# Side-chain changes in an antibody Fv modelled against acyl carrier protein

The surface that the binder covers on the acyl carrier protein (ACP) of Mycoplasmopsis is mostly helical, with aliphatic side chains lying among aspartates and glutamates. The binder is an antibody Fv, with residues numbered sequentially along each chain. All structures and effects on binding are computed, and none has been tested experimentally.

Target sequence: MNTREIIIKKLQNLTKVKFNEDSLLEDLKIDSLDLAELIIEAEQAFEISIDDNKLNDVKTVKDVILLIENSN

Starting design: VH: QVQLVQSGAEVKKPGASVKVSCKASGYTFTDYAIHWVRQAPGQGLEWMGYIFMRFDLIKYHQNFKDRVTMTRDTSISTAYMELSRLRSDDTAVYYCARQDTPGGRYSGFAYWGQGTTVTVSS VL: DIVMSQSPSSLSASVGDRVTITCKSSQSIYRSNYGINVLAWYQQKPGKSPKLLIYWASTRFSGVPDRFSGSGSGTDFTLTISSLQPEDFATYYCQQYSRGSTFGQGTKLEIK

Folding the sequences together gives this model.
């Protein structure tokens, strides 16, 4: 299963709001701890280290996917 | 072993601020959130919010969002909660607490500080 | 907020009794990505910090005696003490931690 599919599936389980890649994360009504856990799980699963400064620029679903994909 | 050690009791006048510290040990501080919970005398537990240490992610309960500030100093493994514009009904024991697992793994608050009594009297 | 309603507010029971405390949430606290209900139970004795008893609705925390058990799903949850001991007099709280956190109002258990 690729990075995109994993992240989309996890986000689908964390929100009742319908979304696409252009959707703002804040509109999904996801708790910040859930998002933090998703990032930590991605670091472990893909054996990567995500730059905390780049996390501040993440606003959309697509931004999360690209951040994780581009951090290997 | 995980320990959360809080600062000592405080007596304040209405309108003042109080800042409670919570020093953590026995684990990787930056992997967890610290939650703050208070308990007025004879009352139940009231969740105030959390701060996640690695990303400085903060969520305040709506009842406190305009008066509470949660911060941390990762160099000394310490979380802080500051409550401003105190009033008599802010008299309570204030606890810091940590979940059992890293991040938001939903395991309940396994570790609690000893509590800090804050008394607000005129 | 998700409101947590505990019942009863207080009760008296004898050593050896089976005690049941209920907790109802105003909406489902199920997390599908983990297959769990994010519901915890705490015991608190006067002057002491709360102690975690049960998390994920039914999982006993390390060191908790097996007379304590949790059950339920969705919105309706139960803490059961199968044979009450003298050290079990305390106030018990349920907690949801699905979206932020809220506690029930507490149940004071008095031992006759």

Each mutant is made from, and compared with, the best design so far, called the incumbent.

## Heavy Leu57Phe

Checked in silico, heavy Leu57Phe looks like an upgrade and becomes the incumbent. The starting design cannot be placed reliably on ACP, whereas the new CDR-H2 ring rests against target Ser32, Leu35, Ala36 and Leu55. A broad aromatic face plausibly suits this largely nonpolar patch.

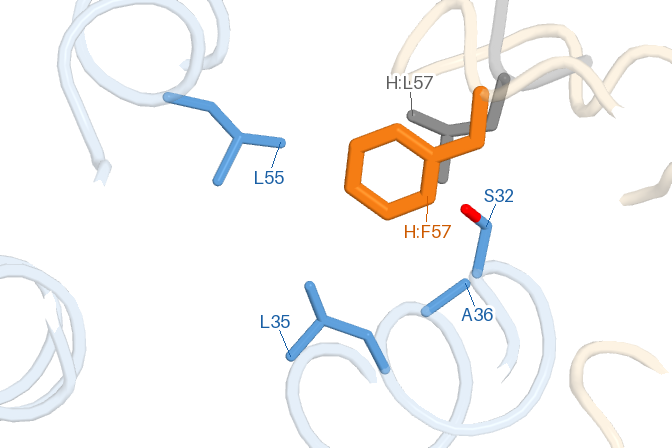
Heavy Leu57Phe, with the old side chain gray, the new one orange, and target Ser32, Leu35, Ala36 and Leu55 blue. Throughout, dashed lines are the polar contacts of just the one model drawn; some don't hold up in repeat predictions, and the text doesn't count them.

## Heavy Tyr50Leu

Introducing heavy Tyr50Leu sharply decreases predicted affinity. In the incumbent, this CDR-H2 tyrosine lies against target Ser32 and Leu33 and hydrogen-bonds to Asp31 and the Leu33 backbone. Leucine has neither ring nor hydroxyl, which may explain why the mutant finds no dependable pose.

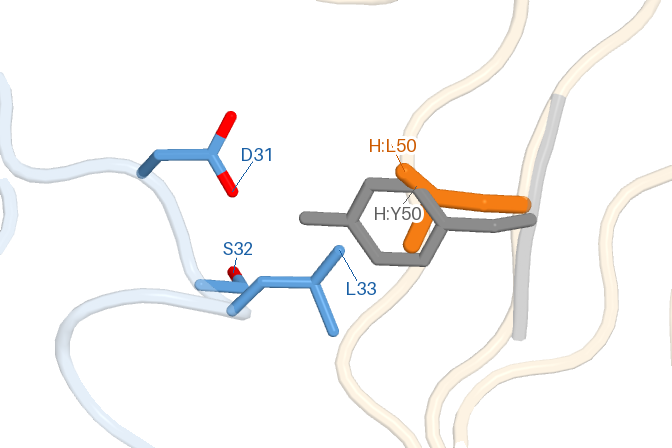
Heavy Tyr50Leu laid onto the incumbent's pose, beside target Asp31, Ser32 and Leu33.

## Heavy Asp31Glu/Tyr50Ala and light Asn33Ser

The mutant combining heavy Asp31Glu/Tyr50Ala with light Asn33Ser is expected to bind far less tightly than the incumbent. Its placement is uncertain. Beforehand, heavy Asp31 only grazes target Ile40, and light Asn33 meets target Asn13. Losing the tyrosine again is a likely cause, although the other changes may contribute.

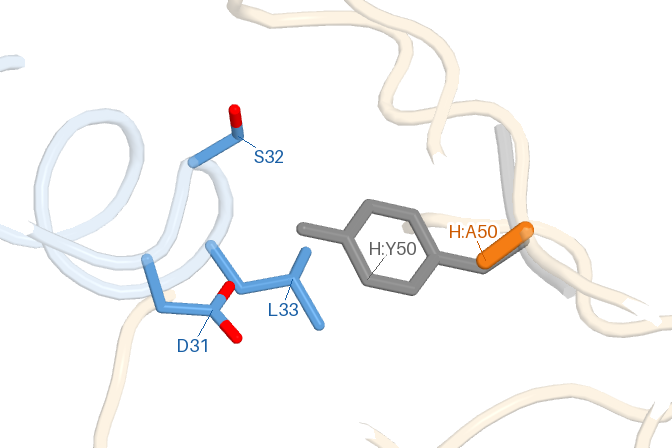
Heavy Tyr50Ala superimposed on the incumbent's pose, with target Asp31, Ser32 and Leu33.

## Heavy Phe52Asp/Gly104Arg/Tyr106Leu and light Gly100His

With heavy Phe52Asp/Gly104Arg/Tyr106Leu and light Gly100His, predicted binding is much worse, and no reliable pose emerges. In the incumbent, heavy Phe52 covers target Leu33, Ala36 and Ile40, while the heavy Gly104 backbone hydrogen-bonds to target Leu33 and Glu37. Heavy Tyr106 and light Gly100 make little or no contact. A carboxylate on nonpolar surface could be costly, as could bulk replacing a closely apposed glycine.

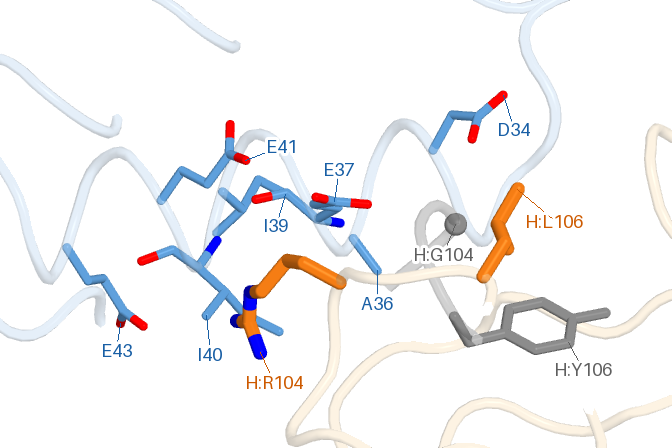
Heavy Gly104Arg/Tyr106Leu laid onto the incumbent's pose, with target residues including Asp34, Glu37, Ile40 and Glu41.

## Heavy Phe55Tyr

Engineered into the incumbent, heavy Phe55Tyr loosens modelled binding. The CDR-H2 phenylalanine sits among target Ala36, Ile39, Asp52 and Leu55, but the mutant has no well-defined pose. The added hydroxyl may be poorly placed to find a partner that repays its removal from water.

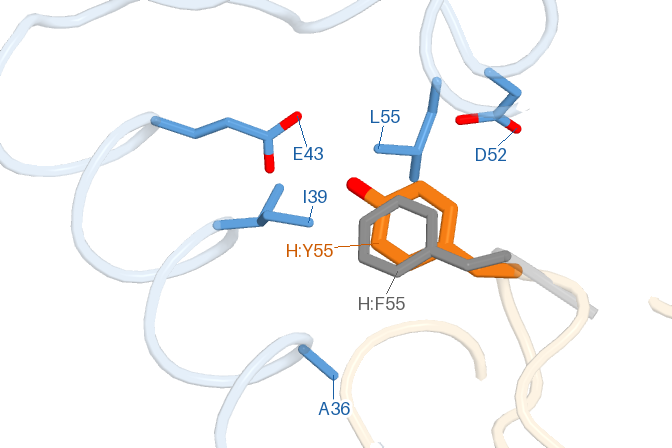
Heavy Phe55Tyr with target Ala36, Ile39, Glu43, Asp52 and Leu55.

## Light Arg99Ser

In silico, light Arg99Ser looks neutral, so the incumbent stands. The CDR-L3 arginine hydrogen-bonds to the backbone of target Leu14 and Lys29, whereas serine holds no lasting contact. Those bonds apparently bring little net benefit.

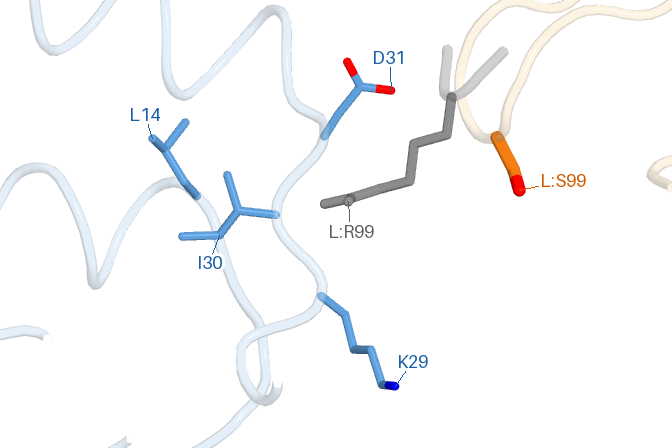
Light Arg99Ser with target Leu14, Lys29, Ile30 and Asp31.

## Heavy Gln99Gly

Introducing heavy Gln99Gly leaves predicted affinity about unchanged, and it is not kept. A glancing contact with target Leu33 disappears, as do CDR-H3 backbone hydrogen bonds from heavy Gly104 to target Leu33 and Glu37, and from heavy Arg105 to Glu37. The contacts do not explain why these losses are tolerated.

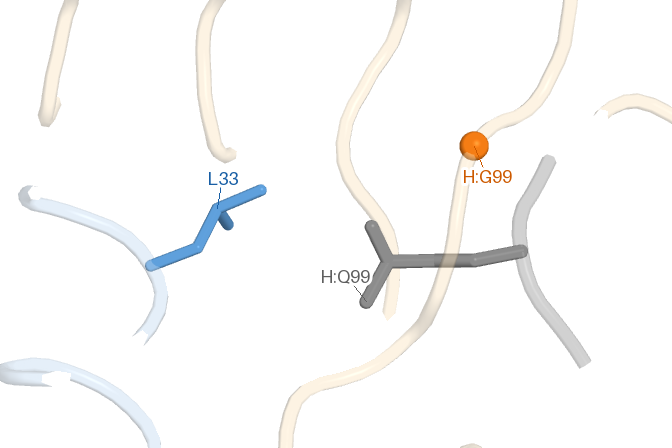
Heavy Gln99Gly beside target Leu33.

## Heavy Met53Pro/Phe55Trp and light Gly100Asp

The mutant carrying heavy Met53Pro/Phe55Trp and light Gly100Asp is expected to bind more tightly, and it replaces the incumbent. Tryptophan keeps the phenylalanine's partners, extends to target Ile40 and Ile50, and hydrogen-bonds to Asp52. Neither of the other new residues holds a target contact. Elsewhere, heavy Arg54 and Gly104 lose hydrogen bonds to the target backbone, and heavy Phe57 leaves target Leu35.

An indole, with its larger surface and NH donor, seems well matched to a hydrophobic patch bordered by aspartate, but its share of the gain is not isolated.

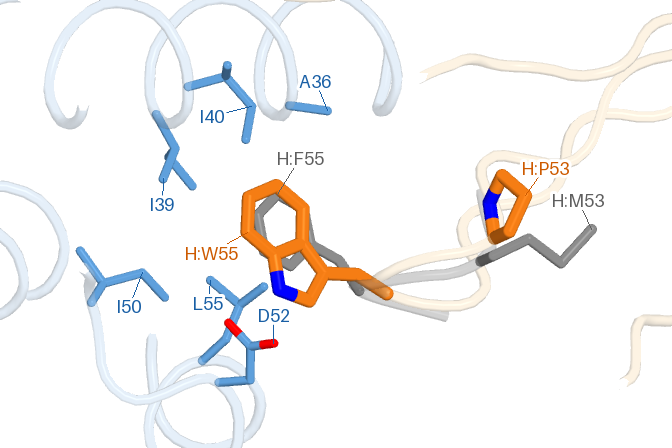
Heavy Met53Pro/Phe55Trp with target Ala36, Ile39, Ile40, Ile50, Asp52 and Leu55.

## Heavy Arg54Lys/Gly104Ser/Tyr106Glu and light Tyr34Trp

Heavy Arg54Lys/Gly104Ser/Tyr106Glu with light Tyr34Trp is predicted to bind much worse, and cannot be placed with confidence. In the incumbent, heavy Arg54 forms salt bridges with target Glu43 and Asp52, and heavy Tyr106 hydrogen-bonds to target Asp34. Heavy Gly104 and light Tyr34 skim target Glu37 and Glu41. Glutamate may be repelled by this acidic stretch, and lysine may span carboxylates less well than arginine.

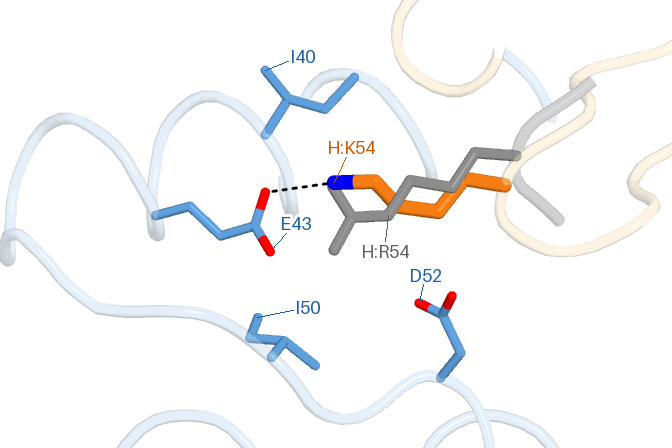
Heavy Arg54Lys with target Ile40, Glu43, Ile50 and Asp52.

## Heavy Pro102Lys/Gly103Arg and light Arg31Gly/Tyr34Asp

Built into the incumbent, heavy Pro102Lys/Gly103Arg and light Arg31Gly/Tyr34Asp weaken computed binding. The salt bridge from light Arg31 to target Asp34 is lost. The other replaced residues only brush the surface around target Glu37, and among the newcomers only heavy Arg103 reaches ACP, faintly, at Glu41. Positive charge added to CDR-H3 does not appear to replace a well-placed ion pair.

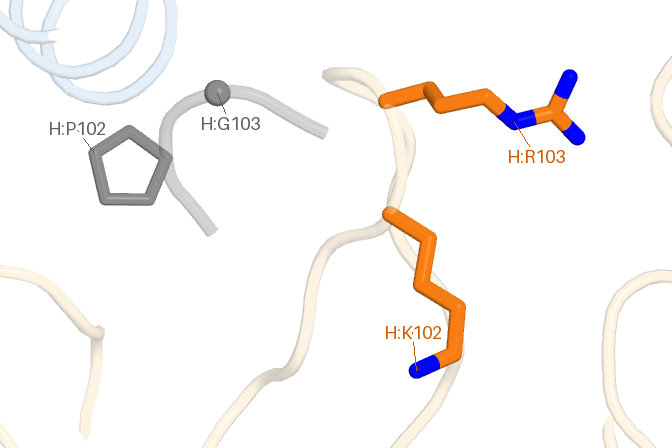
Heavy Pro102Lys/Gly103Arg, with the incumbent laid onto the mutant's pose and no target residue near enough to draw.

## Heavy Trp55Phe/Thr101Phe and light Asp100His

Checked in silico, heavy Trp55Phe/Thr101Phe with light Asp100His looks like a large downgrade. The smaller ring at heavy 55 gives up target Ile40, Ile50 and Asp52, including the hydrogen bond. Heavy Phe101 newly meets target Glu37, while light 100 remains unengaged. Heavy Ala33 and Phe57 also part from target Leu33 and Leu55, respectively. This supports a role for tryptophan without separating it from the accompanying changes.

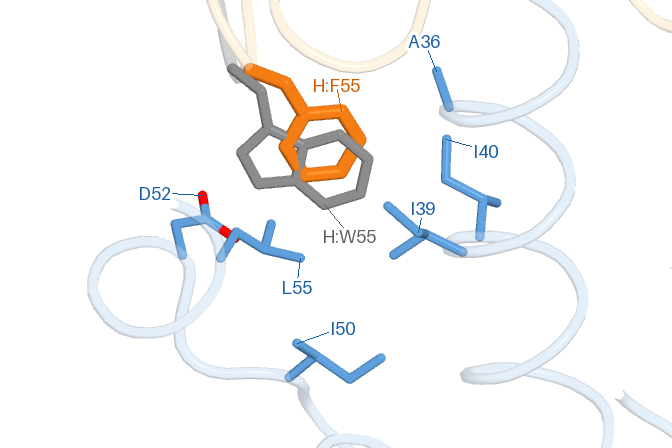
Heavy Trp55Phe with target Ala36, Ile39, Ile40, Ile50, Asp52 and Leu55.

## Heavy Gly103Asn/Tyr106Arg and light Arg31Lys/Arg99Ser

Introducing heavy Gly103Asn/Tyr106Arg and light Arg31Lys/Arg99Ser increases predicted affinity, and all are carried forward. Where tyrosine offers a hydrogen bond to target Asp34, heavy Arg106 forms salt bridges with Asp34 and Glu37 and lies along Leu33 and Glu37. Light Lys31 preserves the pairing with target Asp34, and light Ser99 trades bonds to the target backbone for one to Asp31. Heavy Asn103 makes no lasting contact, and heavy Ala33 loses target Leu33.

Arginine's aliphatic stem and charged tip plausibly suit this boundary between leucine and acids, although the gain belongs to the whole set.

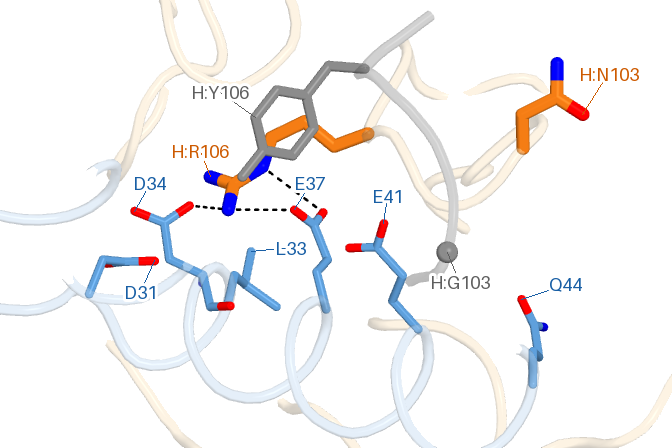
Heavy Gly103Asn/Tyr106Arg with target residues including Leu33, Asp34, Glu37 and Glu41.

## Heavy Phe52Leu/Lys59Tyr/Arg106Gly and light Tyr34Arg

The mutant with heavy Phe52Leu/Lys59Tyr/Arg106Gly and light Tyr34Arg is expected to bind far less tightly. Heavy Leu52 retains target Leu33 but not Ala36 or Ile40. The salt bridge from heavy Lys59 to target Asp31 vanishes, along with every heavy Arg106 contact. Heavy Trp55 also loses target Ile50, and light Ser99 its hydrogen bond. Light Arg34 turns a hydrogen bond to target Glu37 into a salt bridge, and heavy Arg105 pairs with target Asp34, but these gains seem insufficient.

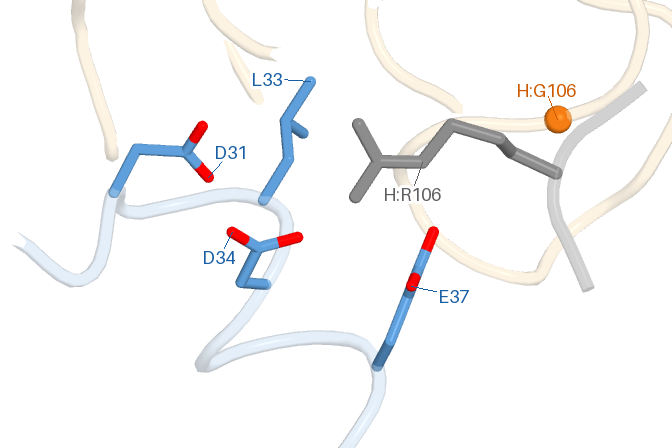
Heavy Arg106Gly with target Asp31, Leu33, Asp34 and Glu37.

## Light Ser98Leu

The light Ser98Leu mutant is predicted to bind better and becomes the incumbent. Neither residue at this CDR-L3 position steadily touches ACP, but heavy Ala33 regains its contact with target Leu33. The effect is presumably indirect, perhaps through the seating of neighbouring loops.

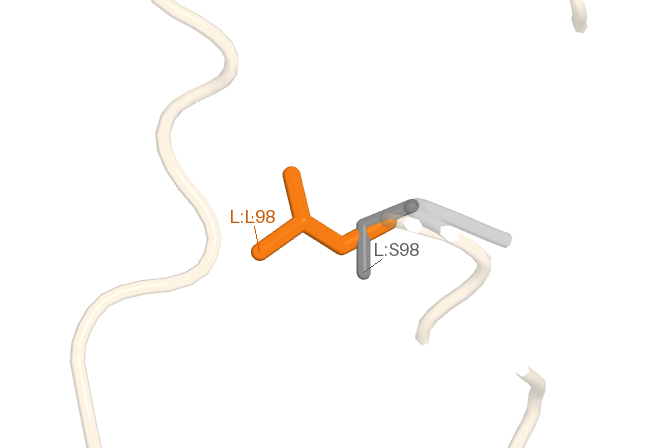
Light Ser98Leu, with no target residue close enough to be shown.

## Heavy Gln99Asp

Engineered into the incumbent, heavy Gln99Asp roughly preserves modelled binding and is not adopted. Both side chains merely graze target Leu33. Heavy Thr101 settles against target Leu33, and heavy Pro102 against target Ala36 and Glu37. Meanwhile, heavy Arg106 loses its packing and heavy Phe57 leaves target Leu35, so gains and losses may cancel.

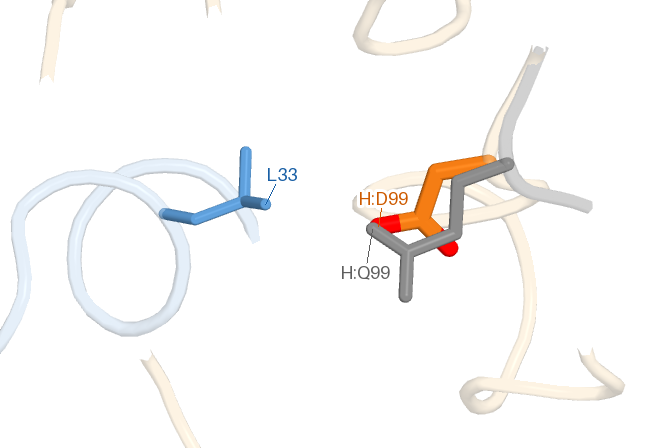
Heavy Gln99Asp beside target Leu33.

## Light Asn33Thr

Examined computationally, light Asn33Thr looks like an even exchange, and the incumbent remains. The CDR-L1 contact shifts from target Leu14 to Asn13, suggesting that either small polar side chain serves here.

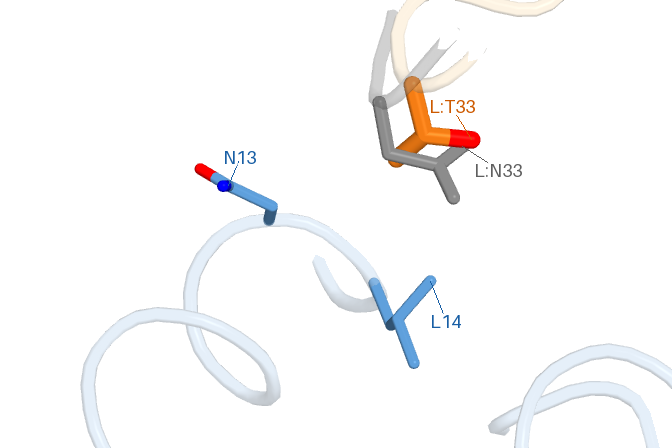
Light Asn33Thr with target Asn13 and Leu14.

## Heavy Asp31Thr/Phe57Leu and light Ile36Lys

Introducing heavy Asp31Thr/Phe57Leu and light Ile36Lys leaves predicted affinity about the same, and none is retained. Heavy Leu57 keeps target Ser32 but loses Leu35, Ala36 and Leu55, while the other positions stay unengaged. Heavy Arg106 gains a hydrogen bond to the target Leu33 backbone. Given the earlier benefit of phenylalanine, the interface may now depend less on it, or the accompanying changes may compensate.

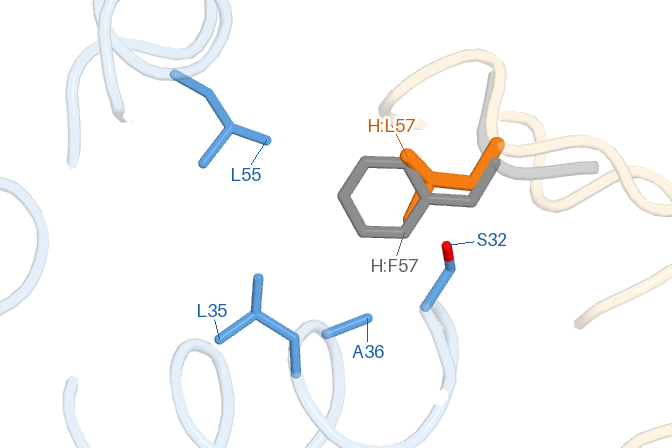
Heavy Phe57Leu with target Ser32, Leu35, Ala36 and Leu55.

## Light Lys31Gly

The light Lys31Gly mutant is expected to bind far less tightly than the incumbent. Glycine removes the salt bridge to target Asp34 and supplies no replacement. As a lone change, it argues strongly for a positive side chain here, although added CDR-L1 flexibility could also contribute.

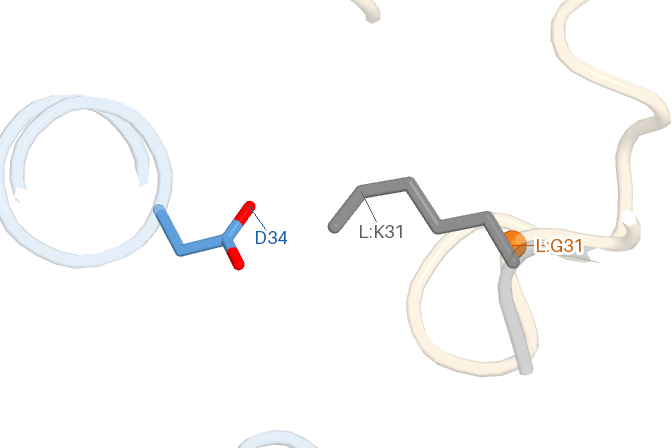
Light Lys31Gly beside target Asp34.

## The final design and the preferences of ACP

The best design overall is the incumbent established by light Ser98Leu. It carries heavy Met53Pro/Phe55Trp/Leu57Phe/Gly103Asn/Tyr106Arg and light Arg31Lys/Ser98Leu/Arg99Ser/Gly100Asp. Its interface is confidently modelled, and its predicted binding is far better than that of the start.

Final design: VH: QVQLVQSGAEVKKPGASVKVSCKASGYTFTDYAIHWVRQAPGQGLEWMGYIFPRWDFIKYHQNFKDRVTMTRDTSISTAYMELSRLRSDDTAVYYCARQDTPNGRRSGFAYWGQGTTVTVSS VL: DIVMSQSPSSLSASVGDRVTITCKSSQSIYKSNYGINVLAWYQQKPGKSPKLLIYWASTRFSGVPDRFSGSGSGTDFTLTISSLQPEDFATYYCQQYLSDSTFGQGTKLEIK

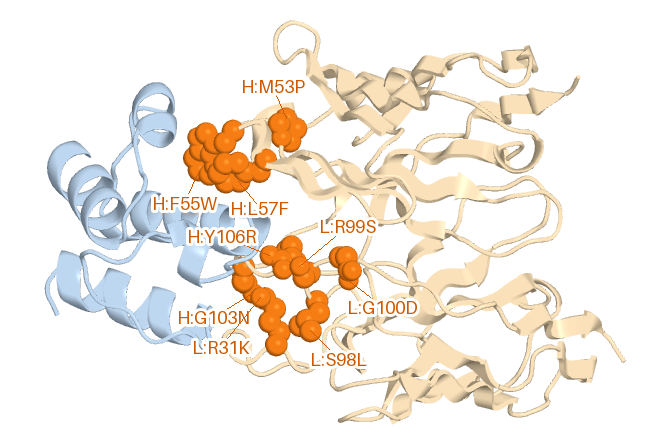
The final complex, with the target pale blue, the binder pale orange, and side chains that differ from the start as orange spheres.

The predictions favor an aromatic CDR-H2 over the nonpolar patch around target Leu33, Ala36, Ile39, Ile40 and Leu55. This means tyrosine at heavy 50, phenylalanine at heavy 52 and tryptophan at heavy 55, although the last two choices rest on combined changes. Phenylalanine at heavy 57 helps initially but appears replaceable in a later combination.

Around that patch, they favor positive side chains that reach particular carboxylates: lysine or arginine at light 31 for target Asp34, heavy Arg106 for target Asp34 and Glu37, heavy Arg54 for target Glu43 and Asp52, and heavy Lys59 for target Asp31. Of these, only light 31 is tested alone. Leucine at light 98 seems to help indirectly, while heavy 99, light 33 and light 99 tolerate the changes tried.

The models disfavor aliphatic replacements for heavy Tyr50, tyrosine at heavy 55 and glycine at light 31. Less certainly, they argue against acidic residues at heavy 52 or 106, and against giving up an established salt bridge for positive charge elsewhere.